Side-chain swaps in a minibinder against a bacterial rhodanese domain-containing protein

The starting design is a helical minibinder of 79 residues that rests mainly its third and fourth helices against the target, a bacterial rhodanese domain-containing protein. Every structure and binding outcome here is a computed prediction, with nothing measured in the laboratory.

Target sequence: MSVSEQYAYYQHKLAWEMDAWDLFTARQAGENIVVVDGRNARAFQQEHIPGAINLPHRQLSAGTTRHLATDALYVCYCDGIGCNGSTHTALKLLALGFCVKELTGGLVWWKQEGYATNGDAGQSGQEMQCGCR

Starting design: SSPALEALRALARRAKEAVDRGEMTPDEYLRAMEAFLEEHAGSDEDVSRKMTAFKLLQARGFSPEEKVLRFQRSVSRPQ

Predicted structure:
């Protein structure tokens, strides 16, 4: 990657990035956004961003997306840093003709900002417990 | 998108470039955006949404520099 390509990459990152505050405020302002949780159904059931739809990234196809509005911005997320699932979701939706962005920091950063979550374990902050006894 | 929203986007792009060149302060940028929003939000629904986003941004304790970055992100998103 050339130096000029690296400058362009970082300039685009600053301009195009969307983090939890950006998403929260855009939705509060009434922007036409659909939040996409690309994690498996079990993770979604346990905890997810309010109003998100669950589209596990391995199941994305023209068939599984045929009912999606074509004029919305699709904001894709997964668990957080190191989870590439949201990037794969974004690439697949983009290839199918949807307008997309990735939510930087995923569900972890959403919770770190103190925003609500839905699901069986919904709330800001929670402990994962392995309950073998 | 509406003609007023495209005018806002054009204004925001020019203002951001001026901030980057040191020809406009972040606070001057924010005042220019506020003036445009106050003039057009009542007559344009797309601009009204950007006014709502601007008000939420102003309520948060971000630095002026960070507010410029985040408002630029808001106006550049497709509607």
């Amino acid at each position: 990657m050339s130096v000029s390509e690296q400058y362009a990459y970082y300039q685009h990152k600053l301009a195009w990035e969307m983090d939890a505050w950006d998403l929260f405020t855009a939705r509060q302002a009434g922007e036409n956004i659909v939040v996409v949780d690309g994690r498996n159904a079990r993770a979604f059931q346990q905890e997810h961003i309010p109003g998100a739809i669950n589209l596990p990234h391995r199941q994305l196809s023209a068939g599984t997306t045929r009912h999606l509005a074509t004029d919305a911005l699709y904001v894709c997320y997964c668990d957080g840093i190191g989870c590439n699932g949201s990037t794969h979701t974004a690439l697949k939706l983009l290839a199918l003709g949807f307008c997309v962005k990735e939510l930087t920091g995923g569900l972890v950063w959403w919770k770190q900002e103190g925003y609500a979550t839905n699901g069986d374990a919904g709330q800001s902050g929670q402990e994962m417990q392995c309950g073998c006894r | 998108s509406s003609p007023a929203l495209e005018a806002l986007r054009a204004l925001a792009r020019r203002a951001k470039e001026a901030v980057d060149r040191g020809e406009m302060t972040p606070d001057e940028y924010l005042r220019a955006m506020e003036a445009f929003l106050e003039e057009h939000a009542g007559s344009d629904e797309d601009v009204s949404r950007k006014m709502t986003a601007f008000k939420l941004l102003q309520a948060r304790g971000f630095s002026p520099e960070e507010k410029v970055l985040r408002f630029q992100r808001s106006v550049s998103r497709p509607q």

From the binder's third helix, R49 hydrogen-bonds to the backbone of target G30, K50 forms a salt bridge with target E31, and T52 and L56 lie against the target helix bearing T25, Q28 and A29. Binder L57, R60 and F62 gather around target W21, and R60 also pairs with target E113.

On the binder's fourth helix, L69 meets target L14, while R70 and R73 face the acidic stretch of target E17, D19 and D22. In the binder's tail, R77 reaches target M18, E31, L73 and K101, and P78 rests on target C99. Each variant makes swaps in the current lead, the best design so far, and is compared with it.

1. R49→K + R73→K shortens two binder arginines. R49 hydrogen-bonds to the backbone of target G30, while R73 bonds to the backbones of target L14 and E17 and pairs with target D22. The modeled complex suggests that these swaps loosen binding. K49 keeps its hydrogen bond, and K73 holds the E17 backbone and D22 but lets go of L14. Lysine's single amino group may be unable to span arginine's partners, though neither swap is tested alone.

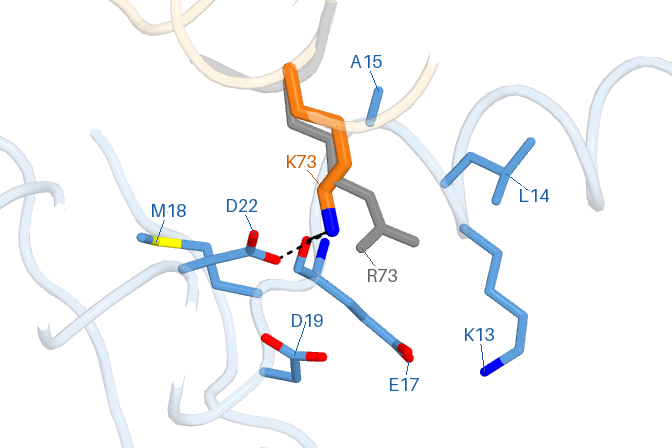
R73→K near target L14, E17 and D22, with the old side chain gray, the new one orange and target residues blue. In every panel, a dashed line is a polar contact in that particular model; the discussion ignores those that don't recur across predictions.

2. A53→T enlarges a residue on the binder's third helix that only grazes target A29. The binder bearing it outperforms the starting design in the prediction and becomes the current lead. T53 lightly brushes target T25, A29 and E31. A small side chain with both a methyl and a hydroxyl plausibly fills spare room at this partly polar spot, although no firm new contact explains the gain.

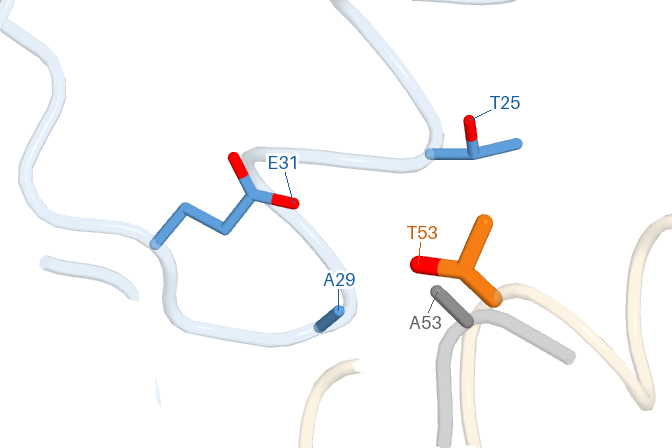
A53→T with target T25, A29 and E31.

3. R49→Y + S74→A alters both contacting helices of the binder. R49 lies against target A29 and G30 and bonds to the G30 backbone, while S74 just skims target E31. Predicted affinity falls far below that of the current lead. The model finds no reliable placement for this binder. A rigid ring may be a poor substitute for a flexible chain reaching a backbone carbonyl, but the loss of serine could also contribute.

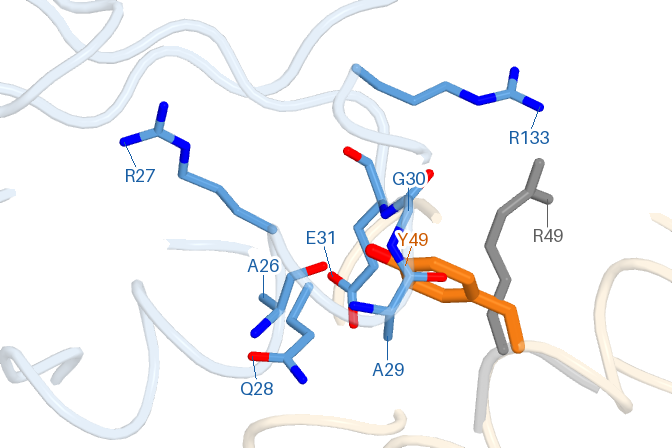
R49→Y near target A29, G30 and E31, with the variant laid onto the earlier design's pose.

4. L57→F + R73→K changes the binder leucine against target W21 and the arginine that ties together target L14, E17 and D22. With these swaps, computed binding comes out much weaker than for the current lead. How the binder sits becomes uncertain. Phenylalanine might crowd the tryptophan, and lysine offers fewer hydrogen-bond donors than arginine, but their effects cannot be separated.

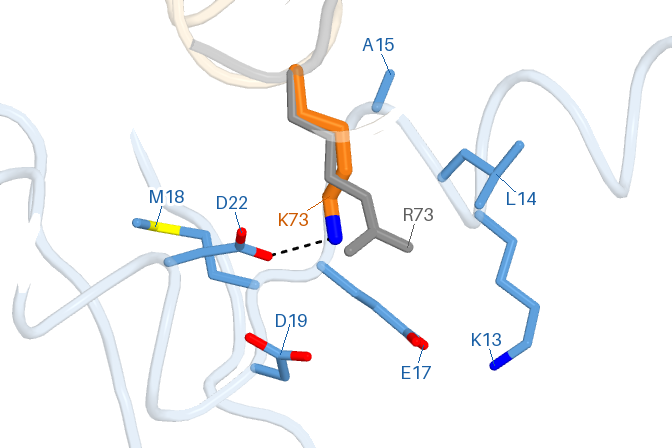
R73→K beside target L14, E17 and D22.

5. L57→K puts a charge at the binder position that leans on target W21. Its predicted effect is to weaken binding greatly. No dependable pose emerges. Burying an amino group against the tryptophan probably costs more than any attraction to nearby target D22 repays. Together with variant 4, this suggests that the site prefers a nonpolar side chain of about leucine's size.

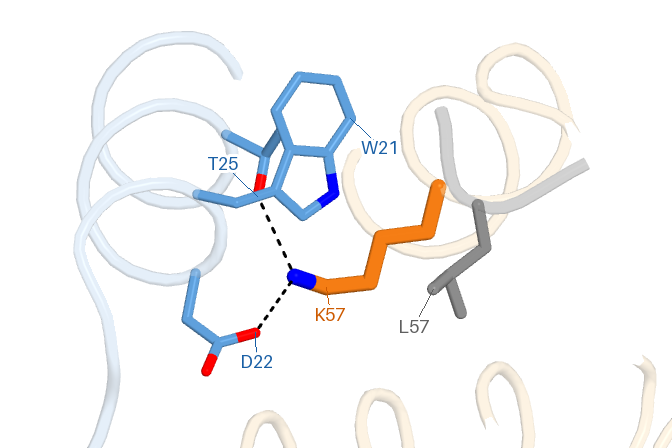
L57→K with target W21, D22 and T25.

6. E45→W + Q79→R changes two peripheral binder residues. E45, on the third helix, has no lasting contact with the target, and the terminal Q79 only brushes target N32 and D71. This variant is predicted to bind far more loosely than the current lead. W45 also finds no steady partner, and R79 merely skims target E31 and N32. These contacts do not explain so large a drop.

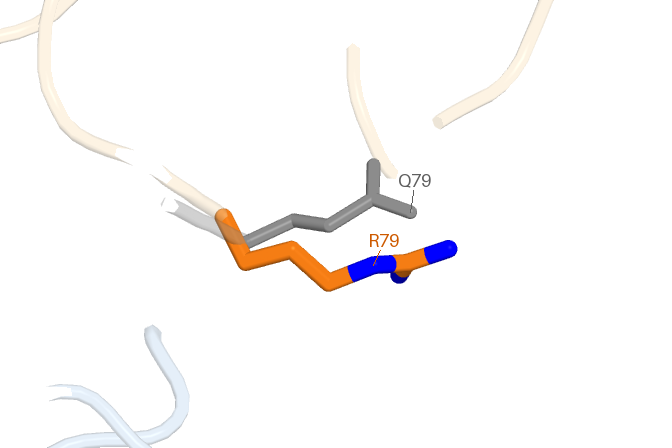
Q79→R, with no target residue close enough to be drawn.

7. R73→Y replaces the binder arginine that bonds to the backbones of target L14 and E17 and forms a salt bridge with target D22. The modeling suggests that this swap loosens binding sharply. The binder can no longer be placed with any certainty. Tyrosine has neither the positive charge nor the spread of hydrogen-bond donors, and since this swap comes alone, it is direct evidence that the prediction depends on this position.

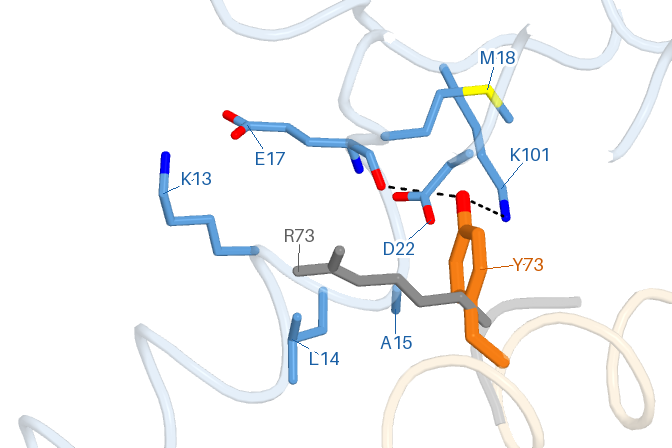
R73→Y among target L14, E17, M18 and D22.

8. L56→V trims the residue on the binder's third helix that rests on target T25. The binder bearing it badly underperforms the current lead in the prediction. The model settles on no clear arrangement. Valine is still nonpolar, but it is shorter and branches next to the backbone, so it may fall short of the target's surface and sit less comfortably in a helix.

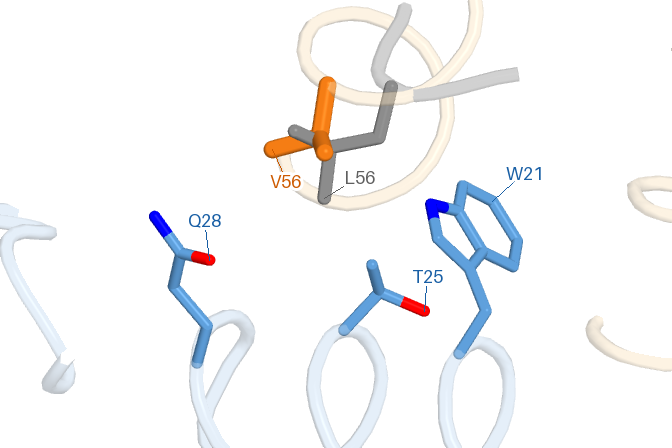
L56→V facing target W21, T25 and Q28.

9. K50→E reverses the charge of the binder lysine that pairs with target E31. Expected affinity is greatly diminished relative to the current lead. No trustworthy complex is obtained. The likely reason is electrostatic: in the earlier pose, two carboxylates would face each other where a salt bridge had been.

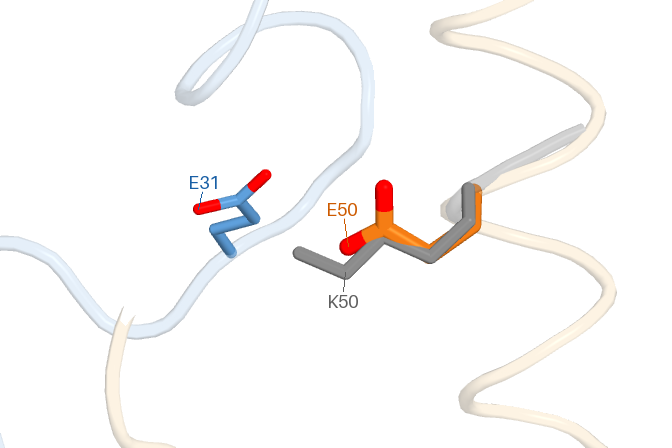
K50→E opposite target E31, with the variant laid onto the earlier design's pose.

10. R49→K + R77→L changes the binder's third helix and tail. R49 contacts target A29 and G30, while R77 lies against target M18, L73 and K101 and pairs with target E31. With these swaps, predicted binding comes out stronger, and the variant, which retains T53, becomes the current lead. K49 keeps the bond to the G30 backbone and also reaches target E31. L77 rests against target E31 and K101, and binder Q79 gains a hydrogen bond to E31. Removing a positive charge beside target K101 may outweigh the lost salt bridge, but neither swap can be credited alone. R49→K also appeared in variant 1, so its partner swap or the presence of T53 evidently matters.

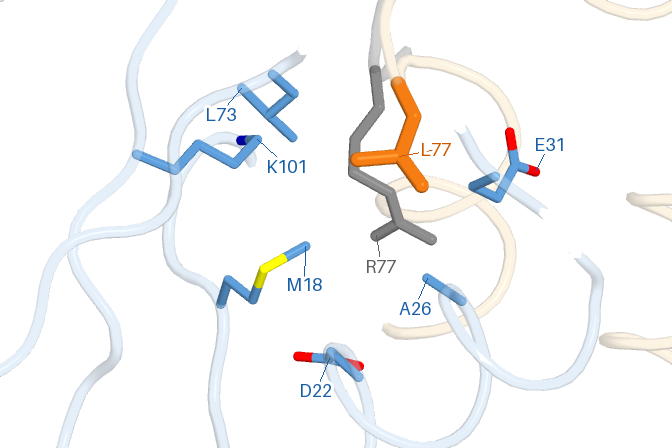
R77→L with target M18, E31, L73 and K101.

11. D20→L makes a residue on the binder's first helix nonpolar, where the aspartate only just reaches target Q11. In the model, the swap weakens binding. L20 glances off target Y7 and Q11, while binder R73 loses its close fit against target E17 and binder L77 leaves target K101. Leucine seems to find too little surface to bury here, though the link to those distant losses is unclear.

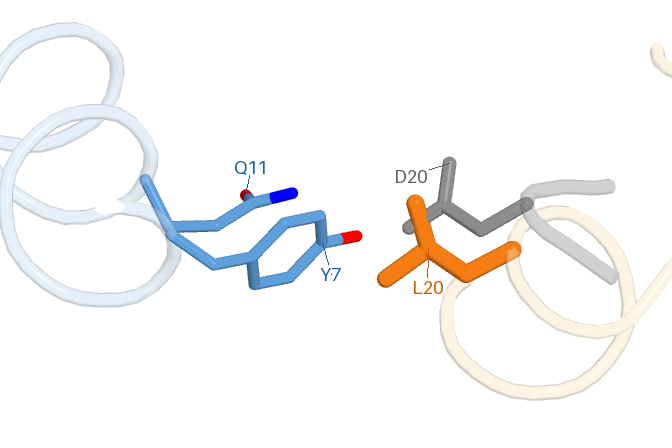
D20→L near target Y7 and Q11.

12. R73→H + Q79→Y replaces the binder arginine engaging target L14, E17 and D22, along with the glutamine now hydrogen-bonded to target E31. This variant is expected to bind much more loosely than the current lead. Its position on the target is unresolved. Histidine is short and mostly neutral, so it probably cannot do arginine's job, although the terminal tyrosine may share the responsibility.

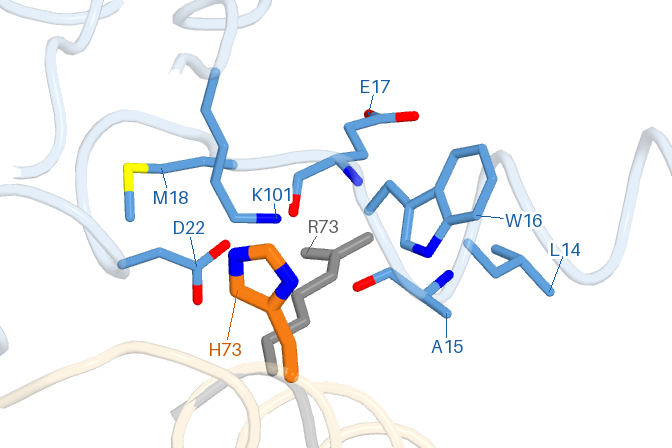
R73→H near target L14, E17 and D22, with the variant laid onto the earlier design's pose.

13. F62→Q + P78→L changes two binder loop residues, F62 against target W21 and P78 against target L73 and C99. The modeled complex suggests that the pair loosens binding severely. The binder shifts, leaving Q62 in faint contact with W21 and L78 against target W16. Binder K50 and T53 gain contacts with target E31, and binder R73 forms a backbone hydrogen bond with target K101, but it loses the L14 and E17 backbones, and binder K49 slips off target A29. Losing the aromatic ring, the rigid proline or both may let the binder slide.

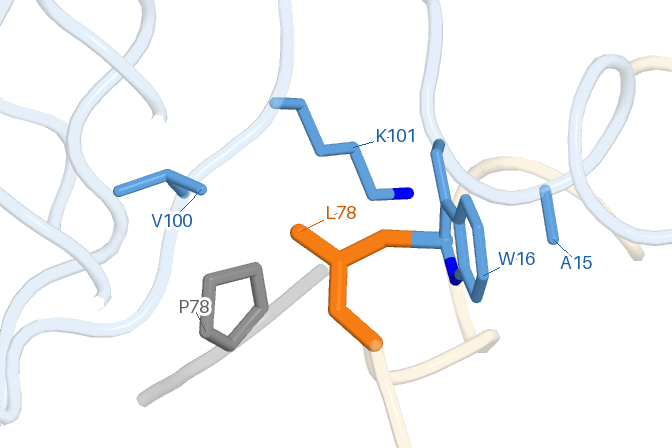
P78→L near target A15, W16, V100 and K101, with the old binder laid onto the new pose.

14. L69→D puts an acid on the binder's fourth helix where leucine meets target L14. The binder bearing it is predicted to underperform the current lead. D69 hardly reaches L14, and contacts also lapse between binder K49 and target A29 and between binder L77 and target K101. A short, charged side chain is probably poor cover for this nonpolar spot.

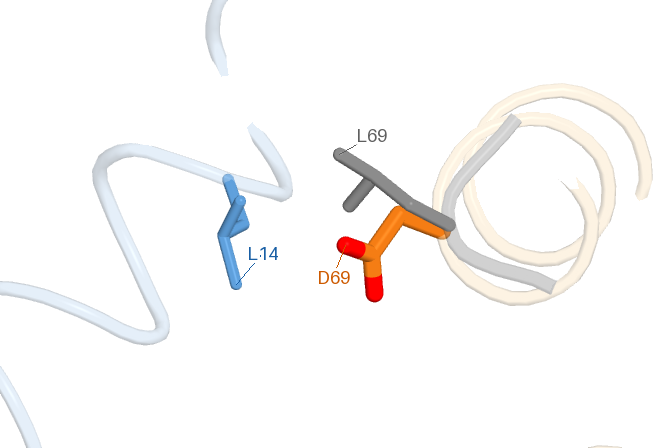
D69 and the leucine it replaces in L69→D, beside target L14.

15. K50→R exchanges one positive side chain for another at the binder's salt bridge with target E31. Computed affinity drops far below that of the current lead. R50 keeps the bridge and binder S76 gains a hydrogen bond to target K101, but binder Q79 loses its bond to E31, L77 leaves target K101, and R73 no longer fits closely against target E17. The bulkier group may disturb the arrangement around E31, which would mean that charge alone is not enough.

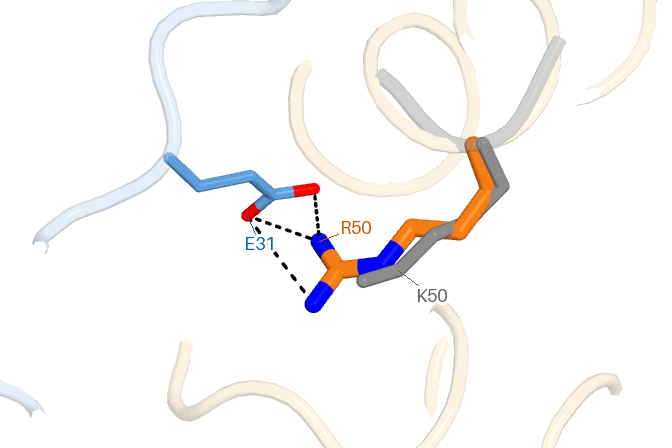
K50→R with target E31.

16. L56→K brings a long, charged chain to the binder position lying on target T25. With this swap, modeled binding comes out far weaker than for the current lead. The model cannot dock the binder convincingly. The lysine probably lacks an acidic partner on this part of the target helix. Taken with variant 8, the result suggests that both leucine's shape and its nonpolar character count.

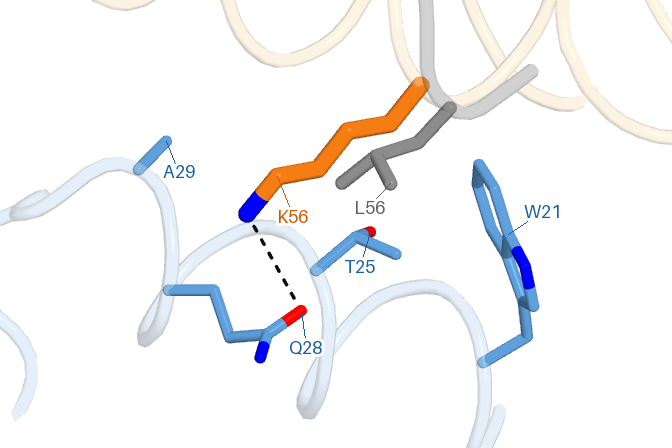
L56→K facing target W21, T25, Q28 and A29.

17. R70→K + R73→E changes both binder arginines at the acidic stretch. R70 pairs with target D19 and D22 and leans on target W21, while R73 engages target L14, E17 and D22. The predicted effect is to weaken binding drastically. K70 preserves the contacts of R70, but E73 loses the backbone bonds and brings a negative charge close to D22. Binder L69 and L77 also come away from target L14 and K101, respectively. Repulsion at binder position 73 is the likelier cause, although the swaps are not tested separately.

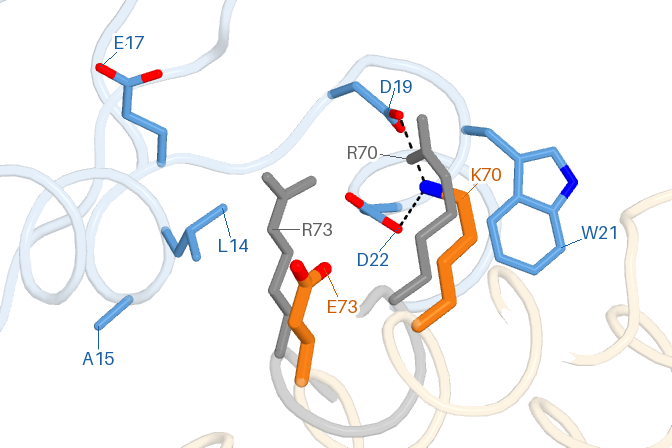
R70→K + R73→E with target L14, E17, D19, W21 and D22.

The best design overall is variant 10, which carries R49→K + A53→T + R77→L. It is predicted to bind far better than the starting design, and its interface is modeled with confidence.

Final design: SSPALEALRALARRAKEAVDRGEMTPDEYLRAMEAFLEEHAGSDEDVSKKMTTFKLLQARGFSPEEKVLRFQRSVSLPQ

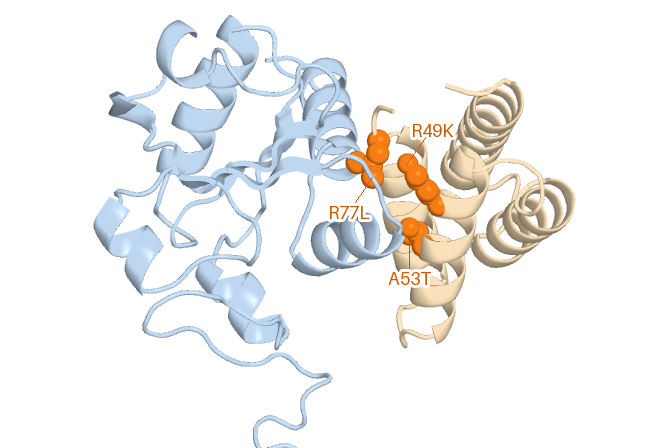
The whole final complex, with the target pale blue, the binder pale orange and the side chains that differ from the start as orange spheres.

Against this target, the predictions favor positive charge facing the acidic stretch. Arginine at binder position 73 pairs with target D22 while bonding to the backbones of target L14 and E17, and every variant that replaces it fares worse. Binder R70 supports it by pairing with target D19 and D22. Near target G30 and E31, the favored arrangement is lysine specifically at binder position 50, a flexible hydrogen-bond donor at 49 and threonine at 53.

The predictions also favor well-fitted nonpolar side chains: binder L56 on target T25, L57 and F62 on target W21, and L69 on target L14. The best tail has L77 against target E31 and K101, P78 against target L73 and C99, and Q79 bonded to target E31, though these tail positions were only ever changed alongside others.

The modeled results argue against acids facing target D22 or E31, charges at binder positions 56, 57 and 69, and a ring in place of binder R73. Even conservative swaps such as L56→V and K50→R are strongly disfavored, so this surface appears to select for shape as well as chemistry.